Designing a nanobody against a SnoaL-like domain protein

A phenylalanine on a helix marks the site where the binding loops of a nanobody (VHH) meet this target, a SnoaL-like domain protein from Planctomycetota. All structures and binding effects here are predictions rather than measurements, and they may be mistaken.

Target sequence: MKQYQFIDGLSPAIDTMVTKNVIDFLDEDCILQPGNATPVRGHAAITEVFDNLYAQIQSIKHNIIDDFAVNNSAVYRGTVTYKRFDGSLLTVPFCDVFKIKNNLISEYNIYIDWHQLFVA

Starting nanobody: DVQLVESGGGLVQPGGSLRLSCAASESIFRNYPMAWYRQGPGEQRELVAVIFKTGDTWYADSVKGRFTISRDNAKNMVYLLMSNLRPEDTAVYYCNRALFSPWGQGTQVTVSS

Computed backbone of the complex, before any changes:
Amino acid sequence: MKQYQFIDGLSPAIDTMVTKNVIDFLDEDCILQPGNATPVRGHAAITEVFDNLYAQIQSIKHNIIDDFAVNNSAVYRGTVTYKRFDGSLLTVPFCDVFKIKNNLISEYNIYIDWHQLFVA
Amino acid sequence: DVQLVESGGGLVQPGGSLRLSCAASESIFRNYPMAWYRQGPGEQRELVAVIFKTGDTWYADSVKGRFTISRDNAKNMVYLLMSNLRPEDTAVYYCNRALFSPWGQGTQVTVSS
């Protein structure tokens, strides 16, 4: 049994496309590193990131392949499938690295290449 | 002081239905998403369904369309209504918050003809 089972609910939360479900996993001062983009801090800024993503896709679905935990760090890797508004699908690999503080995510580092999502 | 008590399991024929119940402390219900997990013989425990504080739900592909998770915040209860059960649904079912928590004893569901 892995030590940080509460993160198992994060990908389901993201896949609901309801930003509040994601925010509830995050410390109020959480730092989100969305790929190579400028990191953002706090619930309000992170809400804007997820709201903007959700406005550009029809659906999102994670498939977790591996997870690891050491001390206050956790890693989830797998694939994520986006459905665009024209119905086309894109599946790409991802890796998320988390830091945990008081049973909430304090660092949320997303390693993913979004280039293909926005290029026809 | 976190206590989760699963119940409602049993022996059922393929195609049958069961409703599992989970009693949890008020502090869990107030603050956390709730989930059902299952562990089949010789398998790792897997996430089956989640219900968020918003009321939104998520289901694993293997159970989508057949299982329904719900919560009653007034009674601090979480339910899993399982329909059209298959032999591969045989497992010990555990409820937990979708956050770190000790596991309960679970409730056994056996689907056999």

Numbering runs sequentially along each chain and follows no antibody scheme. The phenylalanine is target F25, which starts out against binder P33 in CDR1, F52 in CDR2 and L99 in CDR3. Nearby, binder T54 and D56 hydrogen-bond to target N21, and binder K53 forms a salt bridge with target D24. The nanobody's framework also takes part: Y37 and L47 meet target D8, W103 meets target Q5, and D61 pairs with target K61.

Each candidate is made from, and compared with, the current lead, which is initially the starting nanobody.

Q: What does A98→I do in CDR3?

A: Predicted affinity is about the same, so the mutation is not kept. Alanine only grazes the target, whereas isoleucine rests against target F6, G9 and F25. Binder D56 also gains contact with target V18, but V50 loses target P12 and S101 loses its backbone hydrogen bond to target Q5. The gains and losses may cancel.

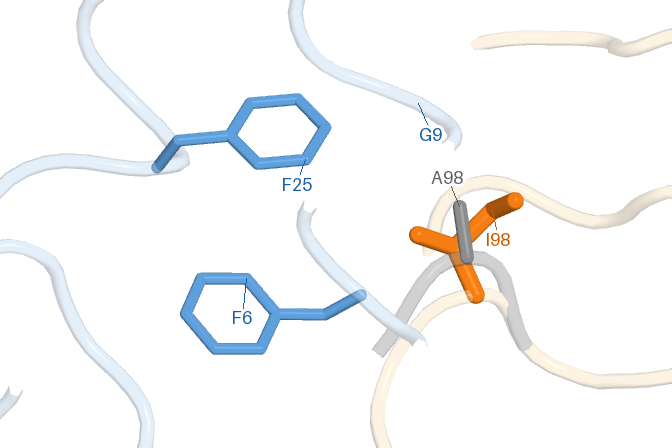
A98→I beside target F6, G9 and F25, with the old side chain gray, the new one orange and target residues blue. Dashes in these pictures mark polar contacts in a single prediction; the text goes by what most predictions agree on, which may be fewer bonds.

Q: How does F52→Y/D56→I fare in CDR2?

A: It is expected to reduce affinity sharply and is dropped. In the current lead, F52 lies against target P12, A13, T16, N21 and F25. Tyrosine adds a hydroxyl to that ring, while isoleucine cannot make D56's hydrogen bond to target N21. The candidate cannot be placed reliably, and either mutation could be responsible.

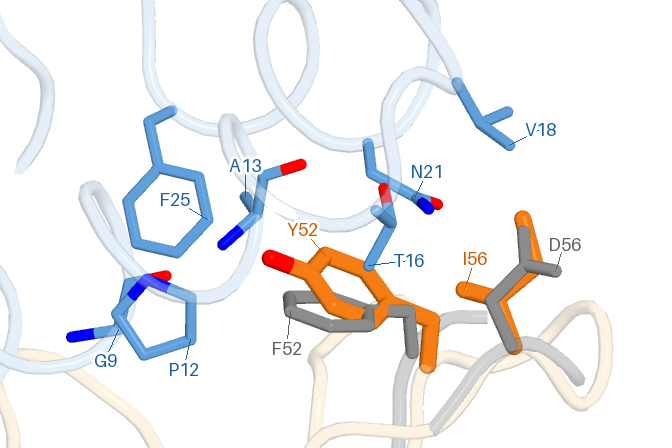
F52→Y/D56→I overlaid on the current lead's pose, near target P12, T16, N21 and F25.

Q: What about V50→I/D56→L, also in CDR2?

A: Predicted affinity is far lower, and the current lead stays. Isoleucine adds bulk where V50 meets target P12, and leucine removes a polar partner of target N21. Both are plausible costs, though there is no dependable model of the new contacts.

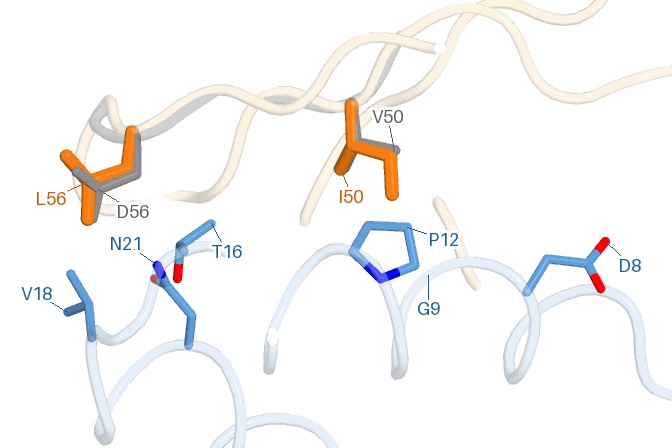
V50→I/D56→L overlaid on the current lead's pose, near target G9, P12, V18 and N21.

Q: What happens with three aromatic mutations in CDR2, F52→W/D56→W/T57→Y?

A: The set is predicted to be very harmful and is discarded. It enlarges F52, replaces the aspartate bonded to target N21, and puts a ring where T57 only brushes target T16. Crowding may be involved, but the binding pose is uncertain and no single mutation can be blamed.

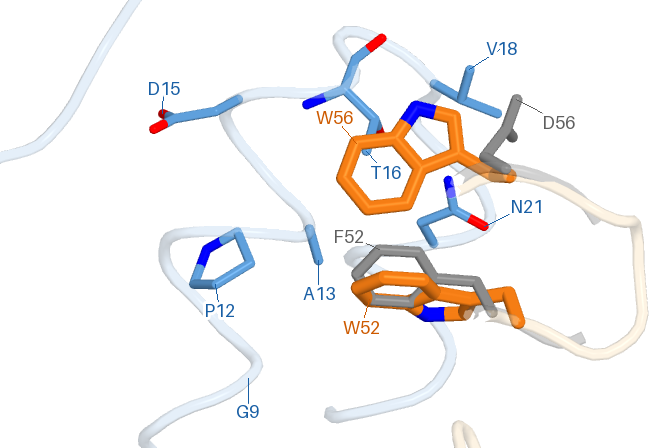
F52→W/D56→W overlaid on the current lead's pose, near target P12, D15, T16 and N21.

Q: What does D56→Q do on its own?

A: It is expected to reduce affinity greatly, so D56 stays. Glutamine can form hydrogen bonds, yet no convincing complex emerges. It is both longer than aspartate and uncharged, and this candidate alone cannot show which difference matters beside target N21.

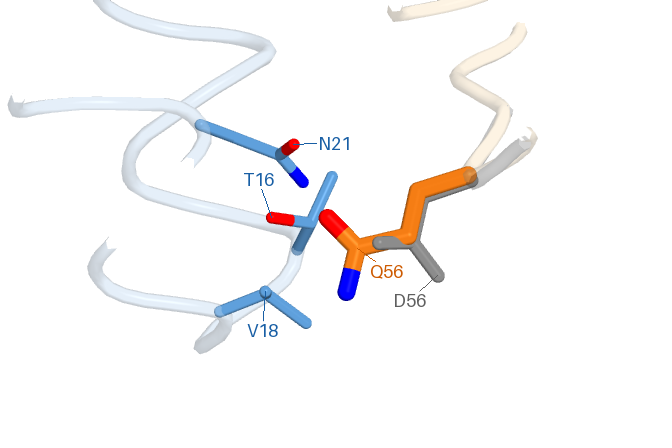
D56→Q overlaid on the current lead's pose, with target T16, V18 and N21.

Q: How does V50→L/N96→D, spanning CDR2 and CDR3, compare?

A: Predicted affinity is lower, and neither mutation is kept. Leucine retains valine's contact with target P12 and reaches target G9 as well. However, N96's faint touch on target Q5 disappears, as do the hydrogen bonds to that glutamine from binder S101 and W103. Those losses may contribute, but the two mutations are not separated here.

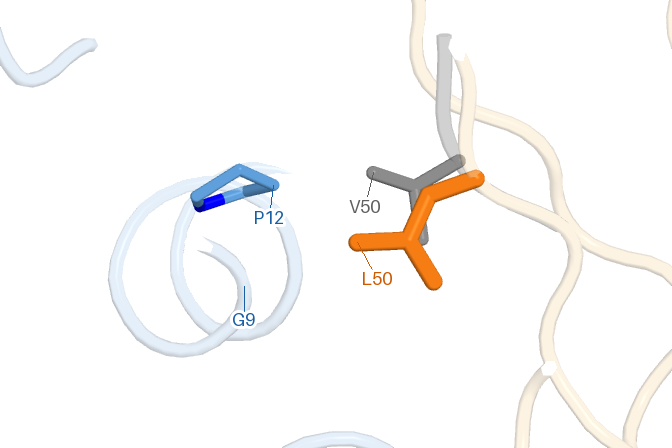
V50→L beside target G9 and P12.

Q: What follows from P33→A/W58→S, in CDR1 and CDR2?

A: The pair is predicted to be very harmful and is set aside. In the current lead, P33 leans on target F25 and W58 on target P12, each pairing a proline with an aromatic ring. Smaller side chains probably give up that favorable packing, although the candidate's pose is too uncertain to confirm it.

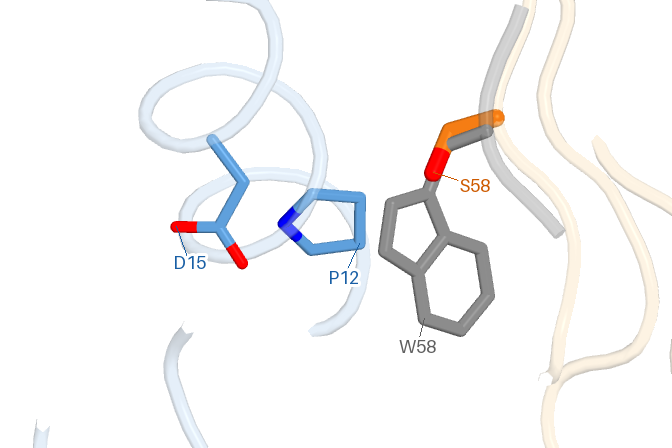
W58→S beside target P12 and D15.

Q: What is the effect of D56→E in CDR2?

A: Predicted affinity is far lower, and the current lead is unchanged. Glutamate keeps the negative charge and adds just one methylene group, yet it yields no reliable pose. Together with the glutamine result, this suggests that the hydrogen bond to target N21 calls for a short side chain.

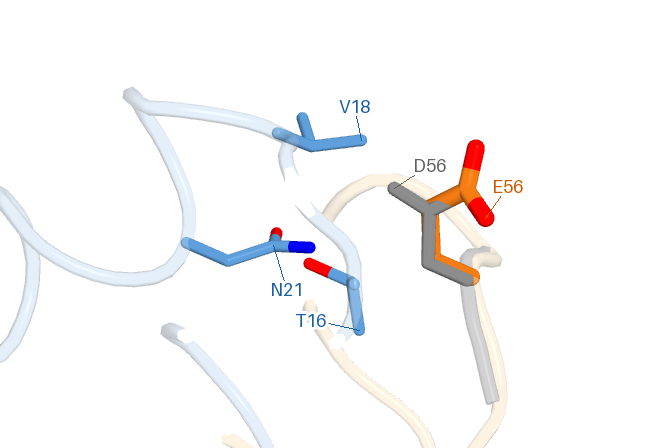
D56→E beside target T16, V18 and N21.

Q: How does P33→W/F52→I do, in CDR1 and CDR2?

A: It is expected to reduce affinity steeply and goes no further. Both original residues touch target F25. A compact proline becomes a bulky tryptophan, and a flat ring becomes a branched chain. Either could spoil the fit, but the new contacts cannot be modelled with confidence.

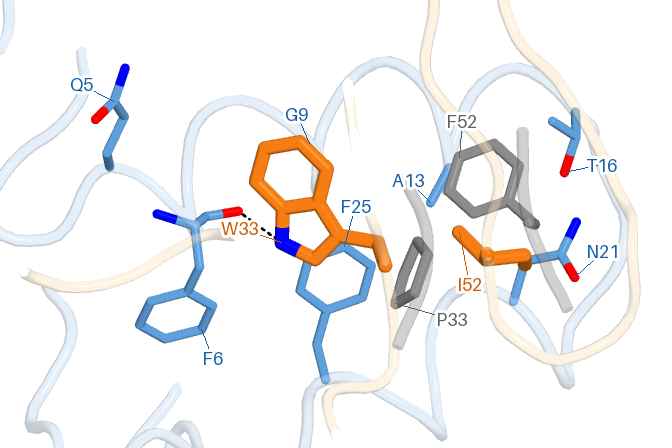
P33→W/F52→I near target F6, A13, T16, N21 and F25.

Q: What does V50→L do alone?

A: It is predicted to be harmful, so valine stays. Both side chains touch target P12, and the contacts do not explain the difference. The result does show that the earlier V50→L/N96→D loss need not have come from N96→D.

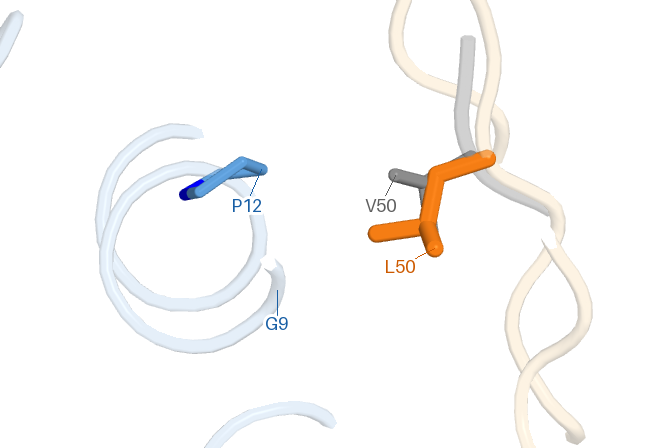
V50→L with target G9 and P12.

Q: What comes of V50→F/F52→T in CDR2?

A: Predicted affinity is much lower, and the pair is dropped. A large ring replaces the valine beside target P12, while a small, polar threonine replaces the ring that reaches from target P12 to F25. No trustworthy pose results, which suggests that an aromatic at binder position 50 cannot stand in for one at 52.

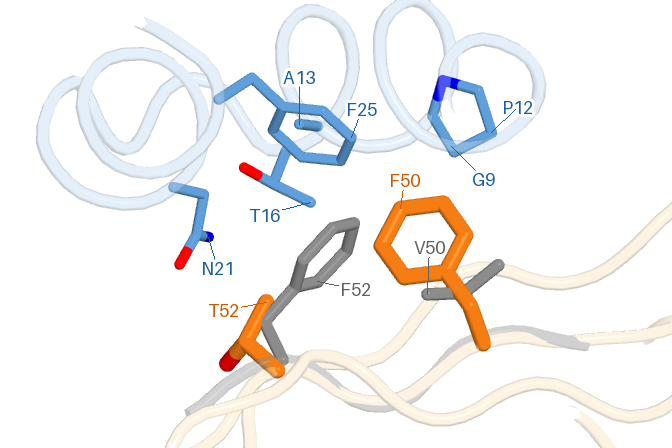
V50→F/F52→T overlaid on the current lead's pose, near target P12, A13, T16 and F25.

Q: And F52→Y by itself?

A: This mutation is predicted to be very harmful, and F52 stays. The only addition is a hydroxyl, but the nanobody no longer settles convincingly on the target. The patch formed by target P12, A13, T16, N21 and F25 may lack the room or the hydrogen-bond partner that a polar ring tip requires.

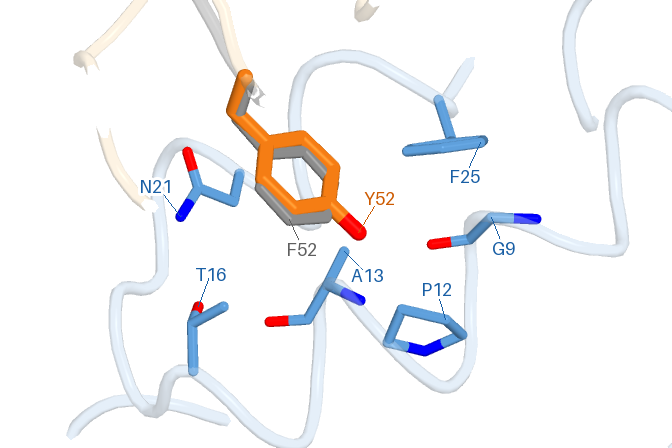
F52→Y overlaid on the current lead's pose, near target P12, A13, T16, N21 and F25.

Q: What does F100→Y do in CDR3?

A: It is expected to enhance affinity, and this candidate becomes the current lead. Phenylalanine only skims target Q3, Q5, F6 and N103, while tyrosine packs against target N103. These mostly polar surroundings probably suit a hydroxyl better than those of binder F52. The same substitution can thus have opposite effects in different settings.

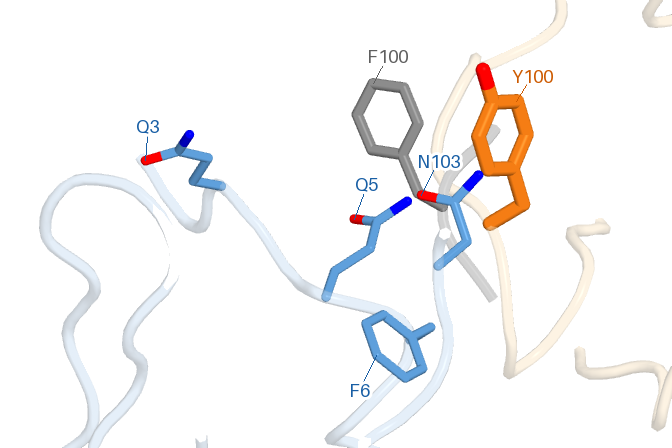
F100→Y beside target Q3, Q5, F6 and N103.

Q: How does D56→N/L99→R fare, in CDR2 and CDR3?

A: The pair is predicted to be harmless but brings no clear gain, so it is not kept. Asparagine preserves the hydrogen bond to target N21, supporting the idea that length and polarity matter more than charge at binder position 56. Arginine keeps leucine's contact with target F6 and trades target F25 for a hydrogen bond to the backbone of target D24. At target Q5, binder Y37 gains contact and S101 loses its bond.

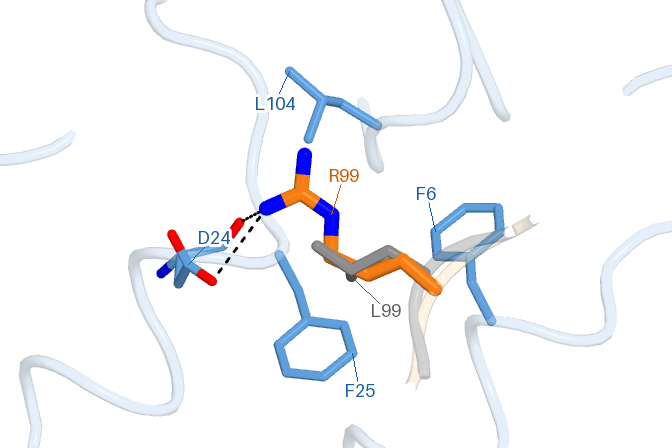
L99→R beside target F6, D24, F25 and L104.

Q: What happens with S101→D in CDR3?

A: Predicted affinity is essentially unchanged, and the current lead stays. Serine's backbone hydrogen bond to target Q5 goes, and aspartate finds no lasting partner, while binder Y37 comes against that same glutamine. The bond appears to be dispensable, or else compensated.

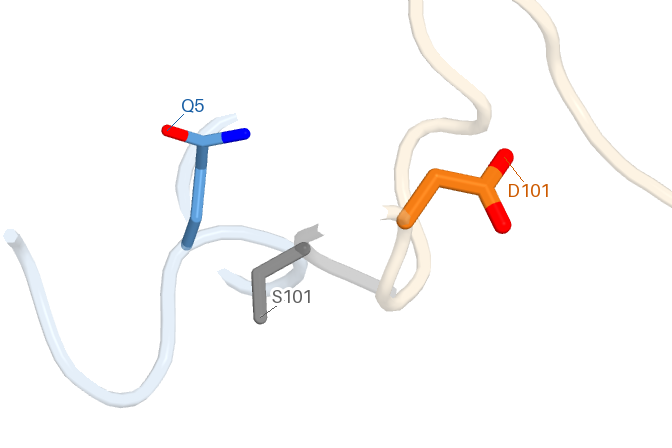
S101→D beside target Q5.

Q: What about F52→G/L99→I/Y100→V, across CDR2 and CDR3?

A: The combination is expected to reduce affinity severely and is discarded. Glycine removes the ring lying between target P12 and F25, isoleucine reshapes the side chain against target F6 and F25, and valine replaces the tyrosine at target N103. Losing F52 is a likely cause, but with three mutations and no reliable pose, that remains an inference.

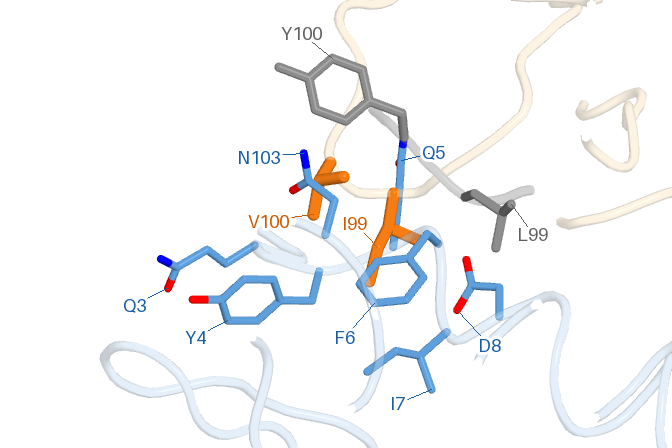
L99→I/Y100→V overlaid on the current lead's pose, near target Q3, Q5, F6 and N103.

Q: What about K53→R/A98→I/L99→G, in the same loops?

A: Predicted affinity is higher, and all three mutations join Y100 in the current lead. Arginine keeps lysine's salt bridge with target D24 and still lies near the like charge of target K20. I98 fits against target F6, G9 and F25, which alanine hardly reaches, while G99 gives up leucine's packing on target F6 and F25. Binder N96 gains a hydrogen bond to target Q5 as S101 loses its own.

Since A98→I alone makes little difference in the starting nanobody, context seems to matter. Glycine may let the loop settle around isoleucine, or arginine may contribute, but none of the three can take sole credit.

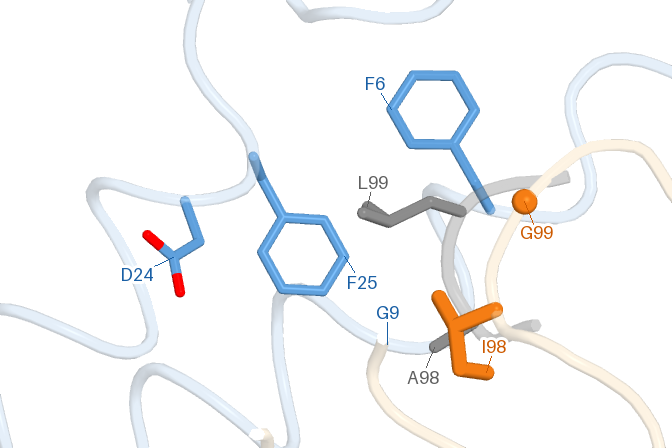
A98→I/L99→G beside target F6, G9, D24 and F25.

Q: How does R30→K/S101→D do, in CDR1 and CDR3?

A: It is predicted to be helpful and becomes the current lead. Neither position holds a stable contact with the target, before or after. Elsewhere, binder Y100 gains a hydrogen bond to the backbone of target N103. Binder Y37 and N96 lose their bonds to target D8 and Q5, respectively, and I98 loses target F6. These contacts do not readily explain the gain, which may be an indirect effect on loop shape.

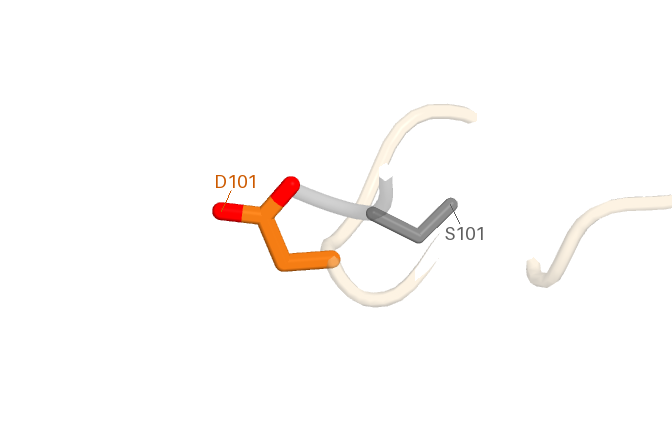
S101→D, with no target residue close enough to be drawn.

This last candidate is the best overall. It carries R30→K/K53→R/A98→I/L99→G/F100→Y/S101→D, its predicted affinity is far higher than that of the starting nanobody, and its interface is modelled with confidence.

Final nanobody: DVQLVESGGGLVQPGGSLRLSCAASESIFKNYPMAWYRQGPGEQRELVAVIFRTGDTWYADSVKGRFTISRDNAKNMVYLLMSNLRPEDTAVYYCNRIGYDPWGQGTQVTVSS

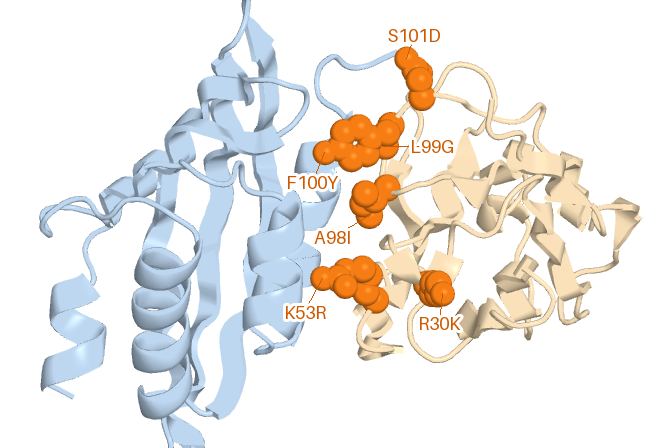
The whole final complex, with the target pale blue, the binder pale orange and side chains that differ from the start as orange spheres.

Against this target, the predictions favor a largely conserved CDR2. Binder position 52 suits phenylalanine, lying across target P12, A13, T16, N21 and F25. Position 56 suits a short polar side chain that joins T54 in bonding to target N21: aspartate, or apparently asparagine. A positive residue at binder position 53 pairs with target D24, and W58 covers target P12. In the framework, Y37, R45, L47 and W103 meet target M1, Q5 and D8, and D61 pairs with target K61, though no mutation tests these contacts.

CDR3 offers more freedom. The predictions favor tyrosine at binder position 100, against target F6 and N103, and isoleucine at 98, against target G9 and F25, when it comes with binder G99 and R53. They argue against even an added hydroxyl on F52, longer side chains at 56, leucine at 50, and shrinking P33 and W58 together.